# Substitutions in a nanobody directed at a bacterial GGDEF domain-containing protein

The nanobody (VHH) covered one face of a helix and a neighbouring strand on a bacterial GGDEF domain-containing protein, a surface of mixed hydrophobic and polar character. All structures and binding outcomes here are predictions, with no experimental measurement behind them.

Target sequence: MEFSNDGIRDSLTGLMAPSLFYESADRLRSWADRKGESLALIAIDAENCDADQLISVARGMTAELRGGDLLTRIGQQKFALLLLGDRSSAGHVIFRLENTIKPRLSFRSIELDQGESIASALNRLNI

Starting nanobody: ELQLVESGGGLVQAGGSLTVSCAASGDKLRNYDVGWSRQAPGKERELVAEILPNGKINYADTVKGRFTISRDNAKNTLYLQMNSLKPEDTAMYYCAALEQEGDWYKTHWGQGTQVTVSG

Modelled complex:
Amino acid sequence: MEFSNDGIRDSLTGLMAPSLFYESADRLRSWADRKGESLALIAIDAENCDADQLISVARGMTAELRGGDLLTRIGQQKFALLLLGDRSSAGHVIFRLENTIKPRLSFRSIELDQGESIASALNRLNI
Amino acid sequence: ELQLVESGGGLVQAGGSLTVSCAASGDKLRNYDVGWSRQAPGKERELVAEILPNGKINYADTVKGRFTISRDNAKNTLYLQMNSLKPEDTAMYYCAALEQEGDWYKTHWGQGTQVTVSG
């Protein structure tokens, strides 16, 4: 599996590494809990994408995201995206990504339960 | 399975207006996040307008104030009214509908209709 990083950046895509994603997600979760805001976690499968396609997908998704959204490559061909919003917000983002990004991707999402850890949420999406 | 068929494209002068339509069959559009995307030659696709199932409407900044998306549930048809057209609006326009089943998502696409804005 060609999935490597320095704990800060993913070596292939330049996205934040999973460990940095977890730290950032925990801070966002704490903030959202205090404000009563919803969080949605989106699992993105880029099966059949080669390295160049993965780089292109990561770049394309980054261009479509807002500054507060958190995106990481969490496996060789898998990404995780955490955003502020509910299930409707996740649907909107997925629709935008599918309408913009050229390689075909598969999407799943859940809304985080109040106080749910990011690790628990990732496990619910089996990633 | 939901089927989407676009129509109403054509050639129009800059500053003109045009409405494109998307007729749906096989299921009700009201159950979907629906929208219009466009792709100009050599450009990436862009979602220009959408209607969420709850009726909320979003527009891309590039078309705000000029384009109007609407849905006629009785006719199961989605519309995009385009006013103050610019040459930059020249593109193939696609109707799209996002299906959600459980945690999974799938987008249905039409074949597209060409809009050309001349000079």

Numbering runs sequentially along each chain, not by an antibody scheme. Initially, binder Asp33, Leu47, Glu50, Ala96 and Leu98 gathered around Phe95 on the target helix, while the binder's CDR3 loop lay along target strand residues Phe107 to Ser109. A script chose the substitutions, and each candidate was built on and compared with the incumbent, the best design up to that point.

## D103I

The CDR3 substitution D103I ranked far better and became the incumbent. Binder Asp103 had formed a salt bridge with target Arg108. Isoleucine instead packed against target Arg108, Ile110 and Leu125, keeping the backbone hydrogen bond to Ser109. Covering this largely nonpolar patch apparently outweighed losing both the salt bridge and a hydrogen bond from binder Tyr105 to target Ser109.

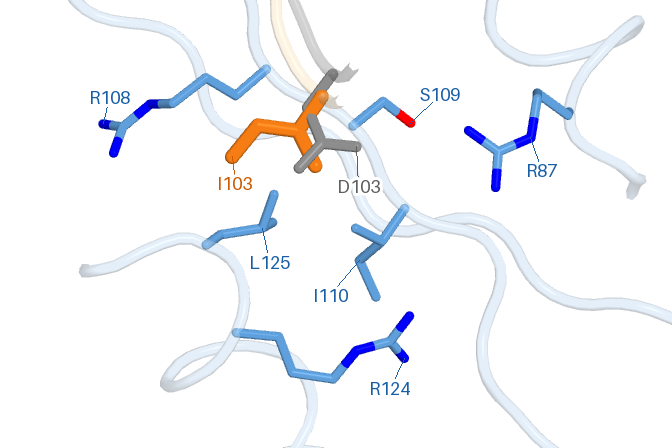
D103I beside target Arg108, Ser109, Ile110 and Leu125, with the old side chain gray, the new one orange and target residues blue. Only one of the repeated predictions is pictured each time, with dashes for its possible hydrogen bonds; some don't hold up in repeat predictions, and the text doesn't count them.

## W104Q

Computed binding went down with W104Q, and the incumbent stayed. Binder Trp104 had rested against target Arg108, whereas glutamine hydrogen-bonded to the backbone of target Phe107. A broad aromatic ring makes a good partner for arginine, and the new polar contact probably could not replace it.

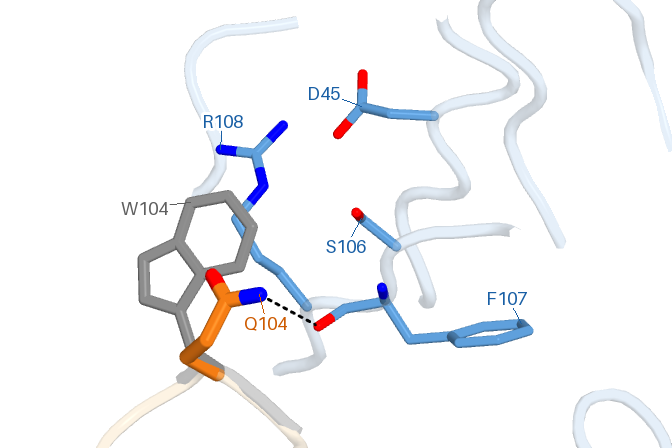
W104Q near target Phe107 and Arg108.

## E101I and I103D

Pairing E101I with the reversion I103D came out behind in the prediction and was dropped. Binder position 101 made no lasting target contact with either side chain. Asp103 kept its backbone bond and binder Tyr105 regained its bond to target Ser109, but packing against target Ile110 and Leu125 disappeared, the likeliest cost.

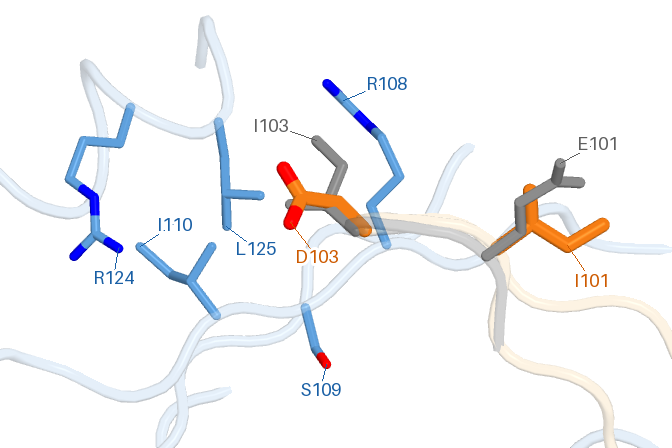
I103D and E101I with target Arg108, Ile110 and Leu125.

## G35R and E50Y

The candidate carrying G35R and E50Y ranked far worse and was discarded. Binder Gly35, in CDR1, had grazed target Phe95, while Glu50, in CDR2, had touched that ring and hydrogen-bonded to target His92. The candidate could not be placed reliably. Crowding around Phe95 was plausible, but neither substitution could be singled out.

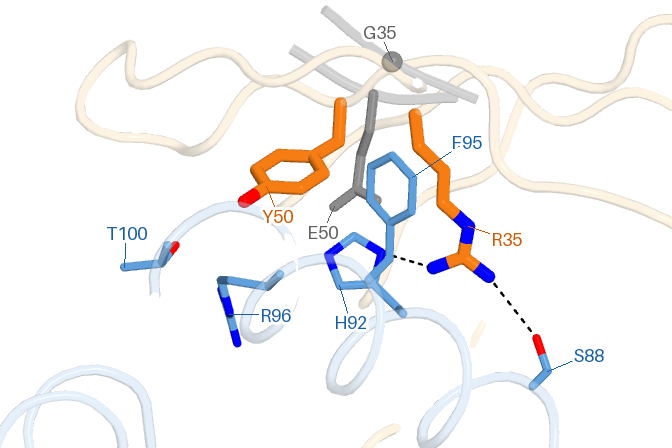
E50Y and G35R with target His92, Phe95 and Arg96.

## V34I and W104L

With V34I and W104L, the modelled interaction became much weaker, so neither was kept. Binder position 34 still only brushed target Phe95, and Leu104 met target Arg108 as tryptophan had. The contacts did not explain so large a drop, although losing the aromatic ring would also fit the W104Q result.

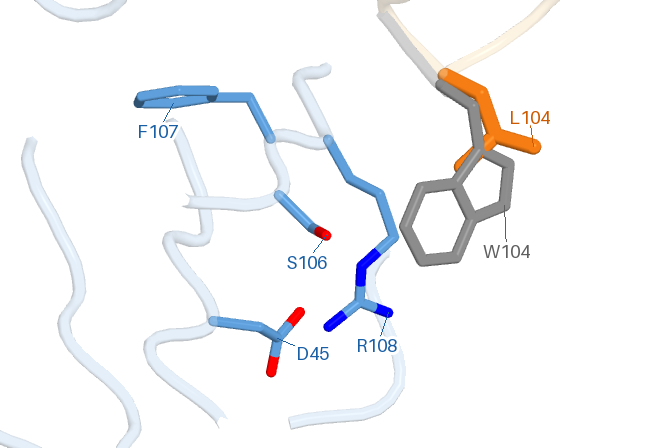
W104L beside target Phe107 and Arg108.

## T107L

T107L was predicted to be harmful and was set aside. Binder Thr107 had leaned on target Glu98, and leucine reached Phe95 as well. Elsewhere, binder Tyr105 gained a hydrogen bond to target Ser109, but binder Ile103 lost contact with target Ile110. The extra bulk may have shifted CDR3 along the strand.

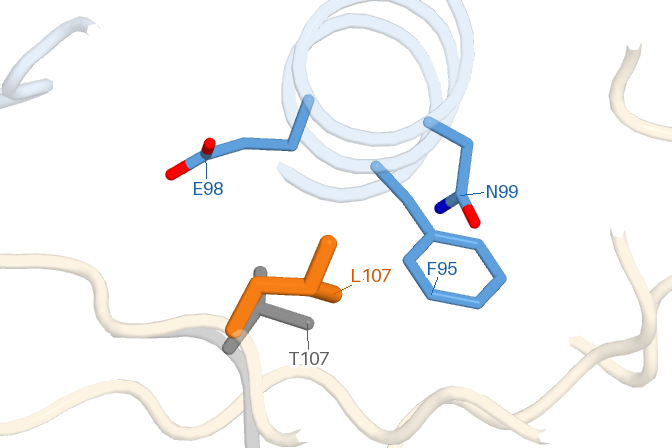
T107L near target Phe95, Glu98 and Asn99.

## I103F and Y105S

Together, I103F and Y105S came out far behind in the prediction, leaving the incumbent in place. No dependable binding arrangement emerged. Binder Tyr105 had spanned target Ile94 on the helix and Phe107 to Ser109 on the strand. Serine was probably too small for that role, though phenylalanine might also have fitted poorly where Ile103 had sat.

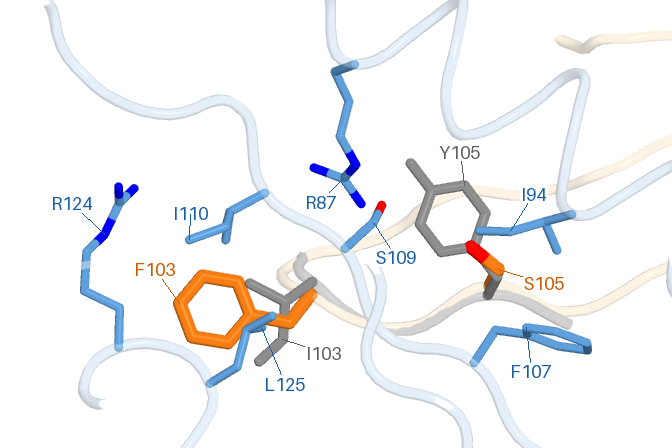
I103F and Y105S with target Ile94, Phe107, Ile110 and Leu125.

## I103S and Y105H

I103S with Y105H ranked worse and was not retained. Binder His105 preserved the tyrosine's contacts and added a hydrogen bond to target Ser109. Binder Ser103 kept only its backbone bond, giving up the packing against target Arg108, Ile110 and Leu125. This again suggested that nonpolar contact at position 103 mattered.

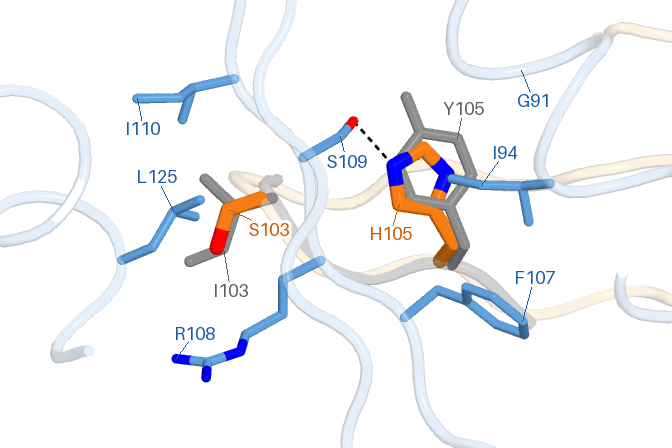
Y105H and I103S alongside target Ile94, Arg108, Ser109 and Ile110.

## E50A

Computed binding fell sharply with E50A, which was rejected. Binder Ala50 still touched target Phe95 but could not make the glutamate's hydrogen bond to target His92. Binder Asn58 picked up a bond to that histidine, yet the neutral amide seemed a poor substitute for the carboxylate.

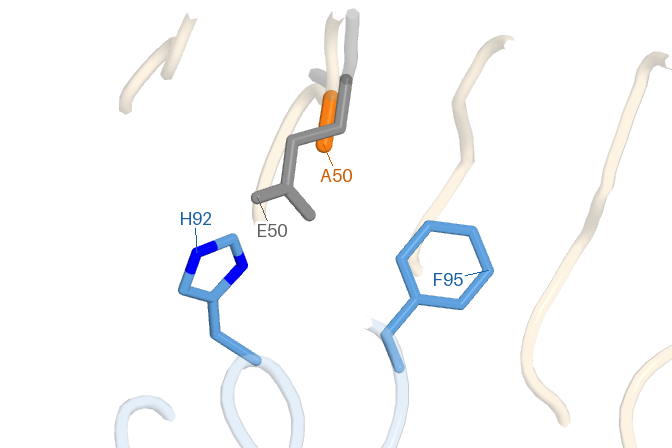
E50A next to target His92 and Phe95.

## N31R and V34I

The CDR1 substitutions N31R and V34I were predicted to be harmless but brought no clear gain, so the incumbent stood. Binder position 31 had no persistent target contact before or after, and position 34 stayed at the fringe of target Phe95. This tolerance of V34I pointed to W104L as the likelier cause of that earlier pair's decline.

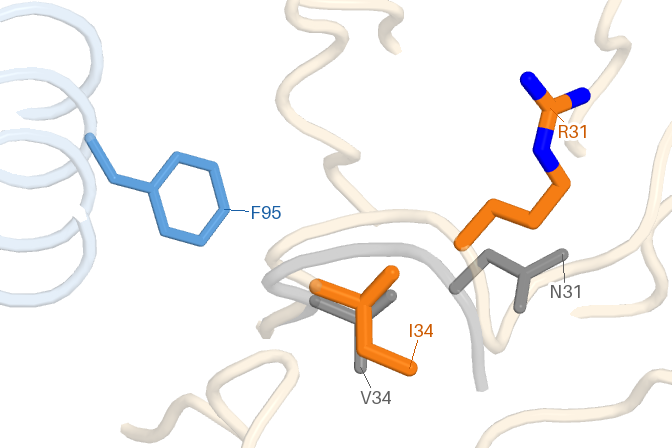
V34I and N31R with target Phe95.

## N31R and Q100E

Combining N31R with Q100E left the ranking about the same, and the pair was not adopted. Binder Arg31 again found no steady partner. In CDR3, Glu100 retained the glutamine's packing against target Arg87 and added a salt bridge. Exposed charge pairs compete with water, which may explain the lack of benefit.

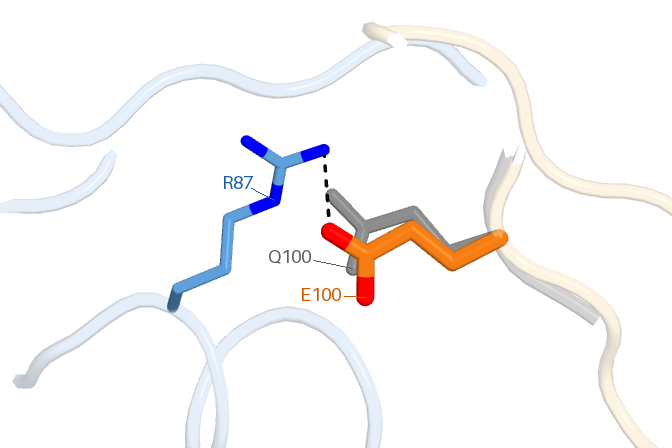
Q100E beside target Arg87.

## D33I and Q100E

The modelled interaction grew stronger with D33I and Q100E, and both entered the incumbent. Binder Asp33 had contacted target Phe95, while Ile33 also covered Gly91, where the absence of a side chain leaves room on the helix. Binder Glu100 again paired with target Arg87. Since the previous candidate containing Q100E had been neutral, the hydrophobic Ile33 seemed the likelier contributor, although it was never tested alone.

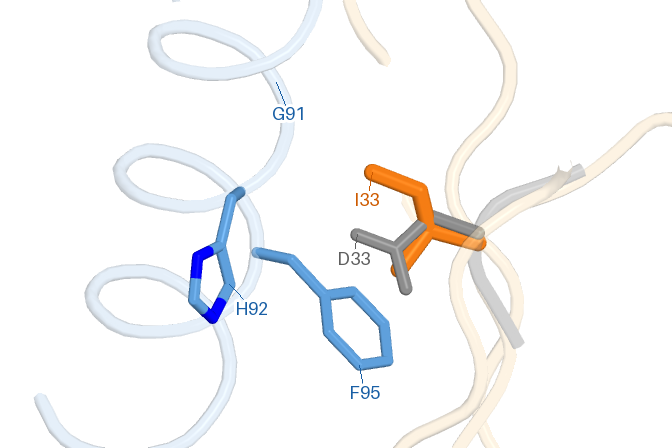
D33I near target Gly91, His92 and Phe95.

## R30I and V34I

R30I and V34I left computed binding essentially unchanged and were not carried forward. Neither arginine nor isoleucine at binder position 30 engaged the target consistently, and position 34 still only skimmed target Phe95. Added hydrophobicity apparently offered little without a surface to cover.

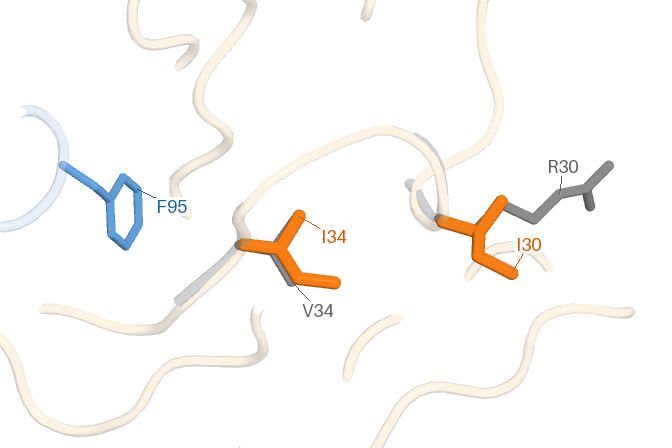
V34I and R30I with target Phe95.

## G35L and Y105D

G35L with Y105D was predicted to be very harmful and was discarded. The candidate had no trustworthy placement on the target. Leucine could have crowded target Phe95, while aspartate replaced the binder ring beside target Ile94 and Phe107 with a short, charged group. Either change might have been responsible.

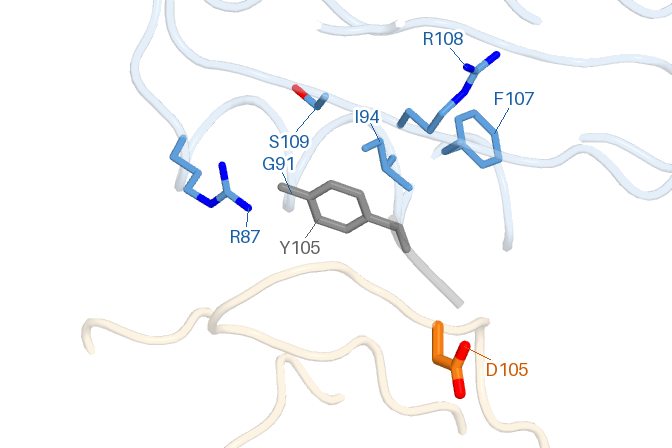
Y105D laid onto the earlier design's pose, with target Ile94, Phe107, Arg108 and Ser109.

## I33H and E50Y

The incumbent held against I33H and E50Y, which together ranked worse. Binder His33 kept the contacts with target Gly91 and Phe95, and also touched His92 and bonded to its backbone. Binder Tyr50 lay against target Phe95 and Arg96 but lost the glutamate's hydrogen bond to His92. That loss echoed E50A, though removing Ile33 may also have contributed.

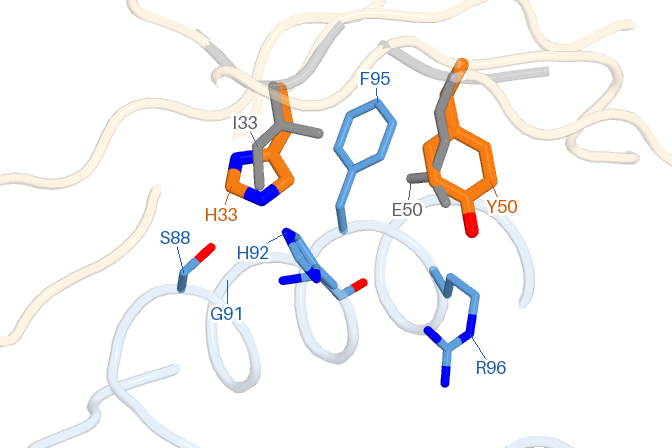
I33H and E50Y around target Gly91, His92, Phe95 and Arg96.

## G102K and Y105F

G102K and Y105F weakened the modelled interaction and were dropped. Binder Lys102 kept the glycine's backbone hydrogen bond to target Arg87. Binder Phe105 retained its backbone bond to target Phe107, but its packing moved from Phe107 and Arg108 toward Arg87 and Gly91. The backbone of binder Thr107 also gained a bond to target Glu98. The ring's altered seating, or a lysine close to an arginine, could have been the cost.

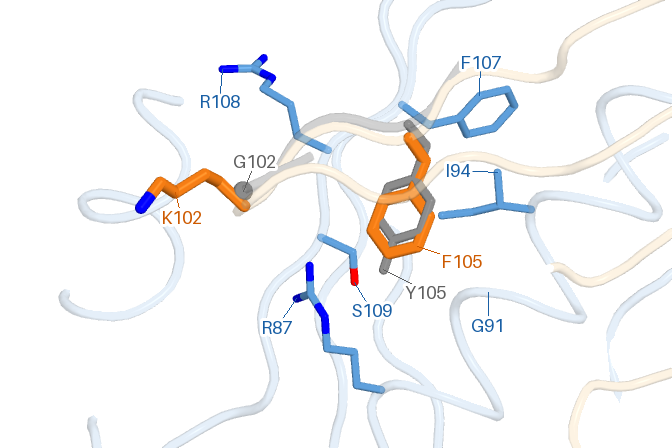
Y105F and G102K with target Arg87, Gly91, Ile94 and Phe107.

## E101I and T107A

E101I with T107A came out ahead in the prediction and became the incumbent. Binder Ile101 had no stable target contact, and Ala107 still touched target Glu98 despite losing the threonine's hydrogen bond. Meanwhile, binder Tyr105 gained hydrogen bonds to target Arg87 and Ser109 and packing against Gly91. A smaller residue at 107 may have let CDR3 settle, consistent with T107L, but the two substitutions were not separated.

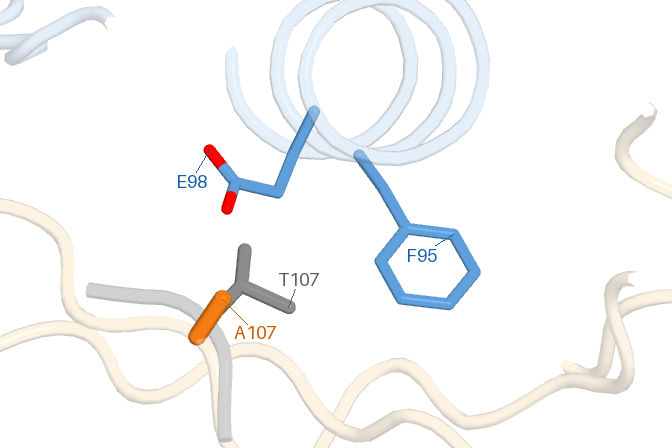
T107A beside target Phe95 and Glu98.

## G35M and G102I

Computed binding dropped steeply with G35M and G102I, and neither was kept. Binder Gly35 had sat just within reach of target Phe95, and the Gly102 backbone had bonded to target Arg87. With no reliable model of the new complex, crowding at position 35 and strain in CDR3 both remained possible.

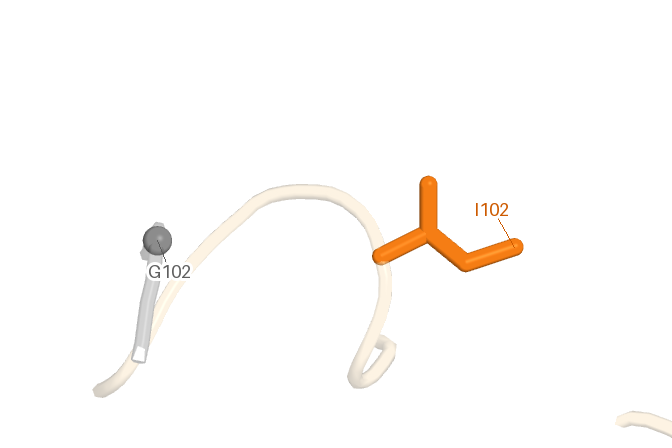
G102I laid onto the earlier design's pose, with no target residue close enough to be drawn.

## The final design and what the predictions favored

The best design carried D33I, Q100E, E101I, D103I and T107A. It ranked far better than the start, and its interface was predicted with confidence.

Final nanobody: ELQLVESGGGLVQAGGSLTVSCAASGDKLRNYIVGWSRQAPGKERELVAEILPNGKINYADTVKGRFTISRDNAKNTLYLQMNSLKPEDTAMYYCAALEEIGIWYKAHWGQGTQVTVSG

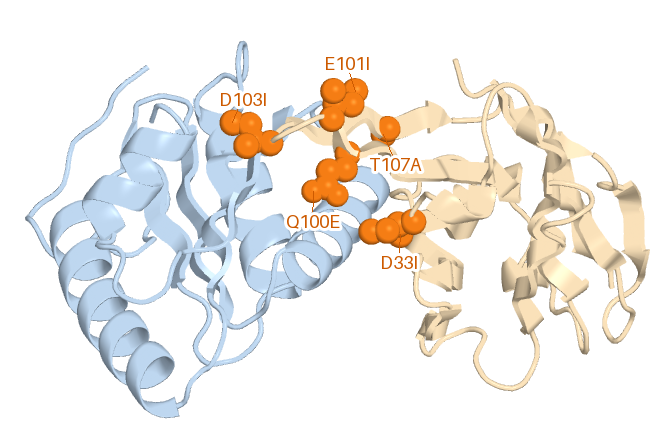
The whole final complex, with the target pale blue, the binder pale orange and side chains that differ from the start as orange spheres.

Along the target strand, the predictions favored a CDR3 that paired backbone to backbone and presented hydrophobic and aromatic side chains. Binder Ile103 suited the patch around target Ile110, binder Trp104 suited target Arg108, and binder Tyr105 linked strand to helix. On the helix, they favored binder Glu50 as the partner for target His92, and nonpolar residues around target Phe95, probably including Ile33. A small residue at binder position 107 also appeared preferable.

Changes to avoid were short polar residues at binder position 103, loss of the aromatic ring at 104 or 105, and removal of the carboxylate at 50. Binder Gly35 seemed safest left alone, since every candidate that enlarged it ranked far worse, although each carried a second substitution. Overall, the predictions favored well-fitted hydrophobic packing more consistently than added hydrogen bonds or salt bridges.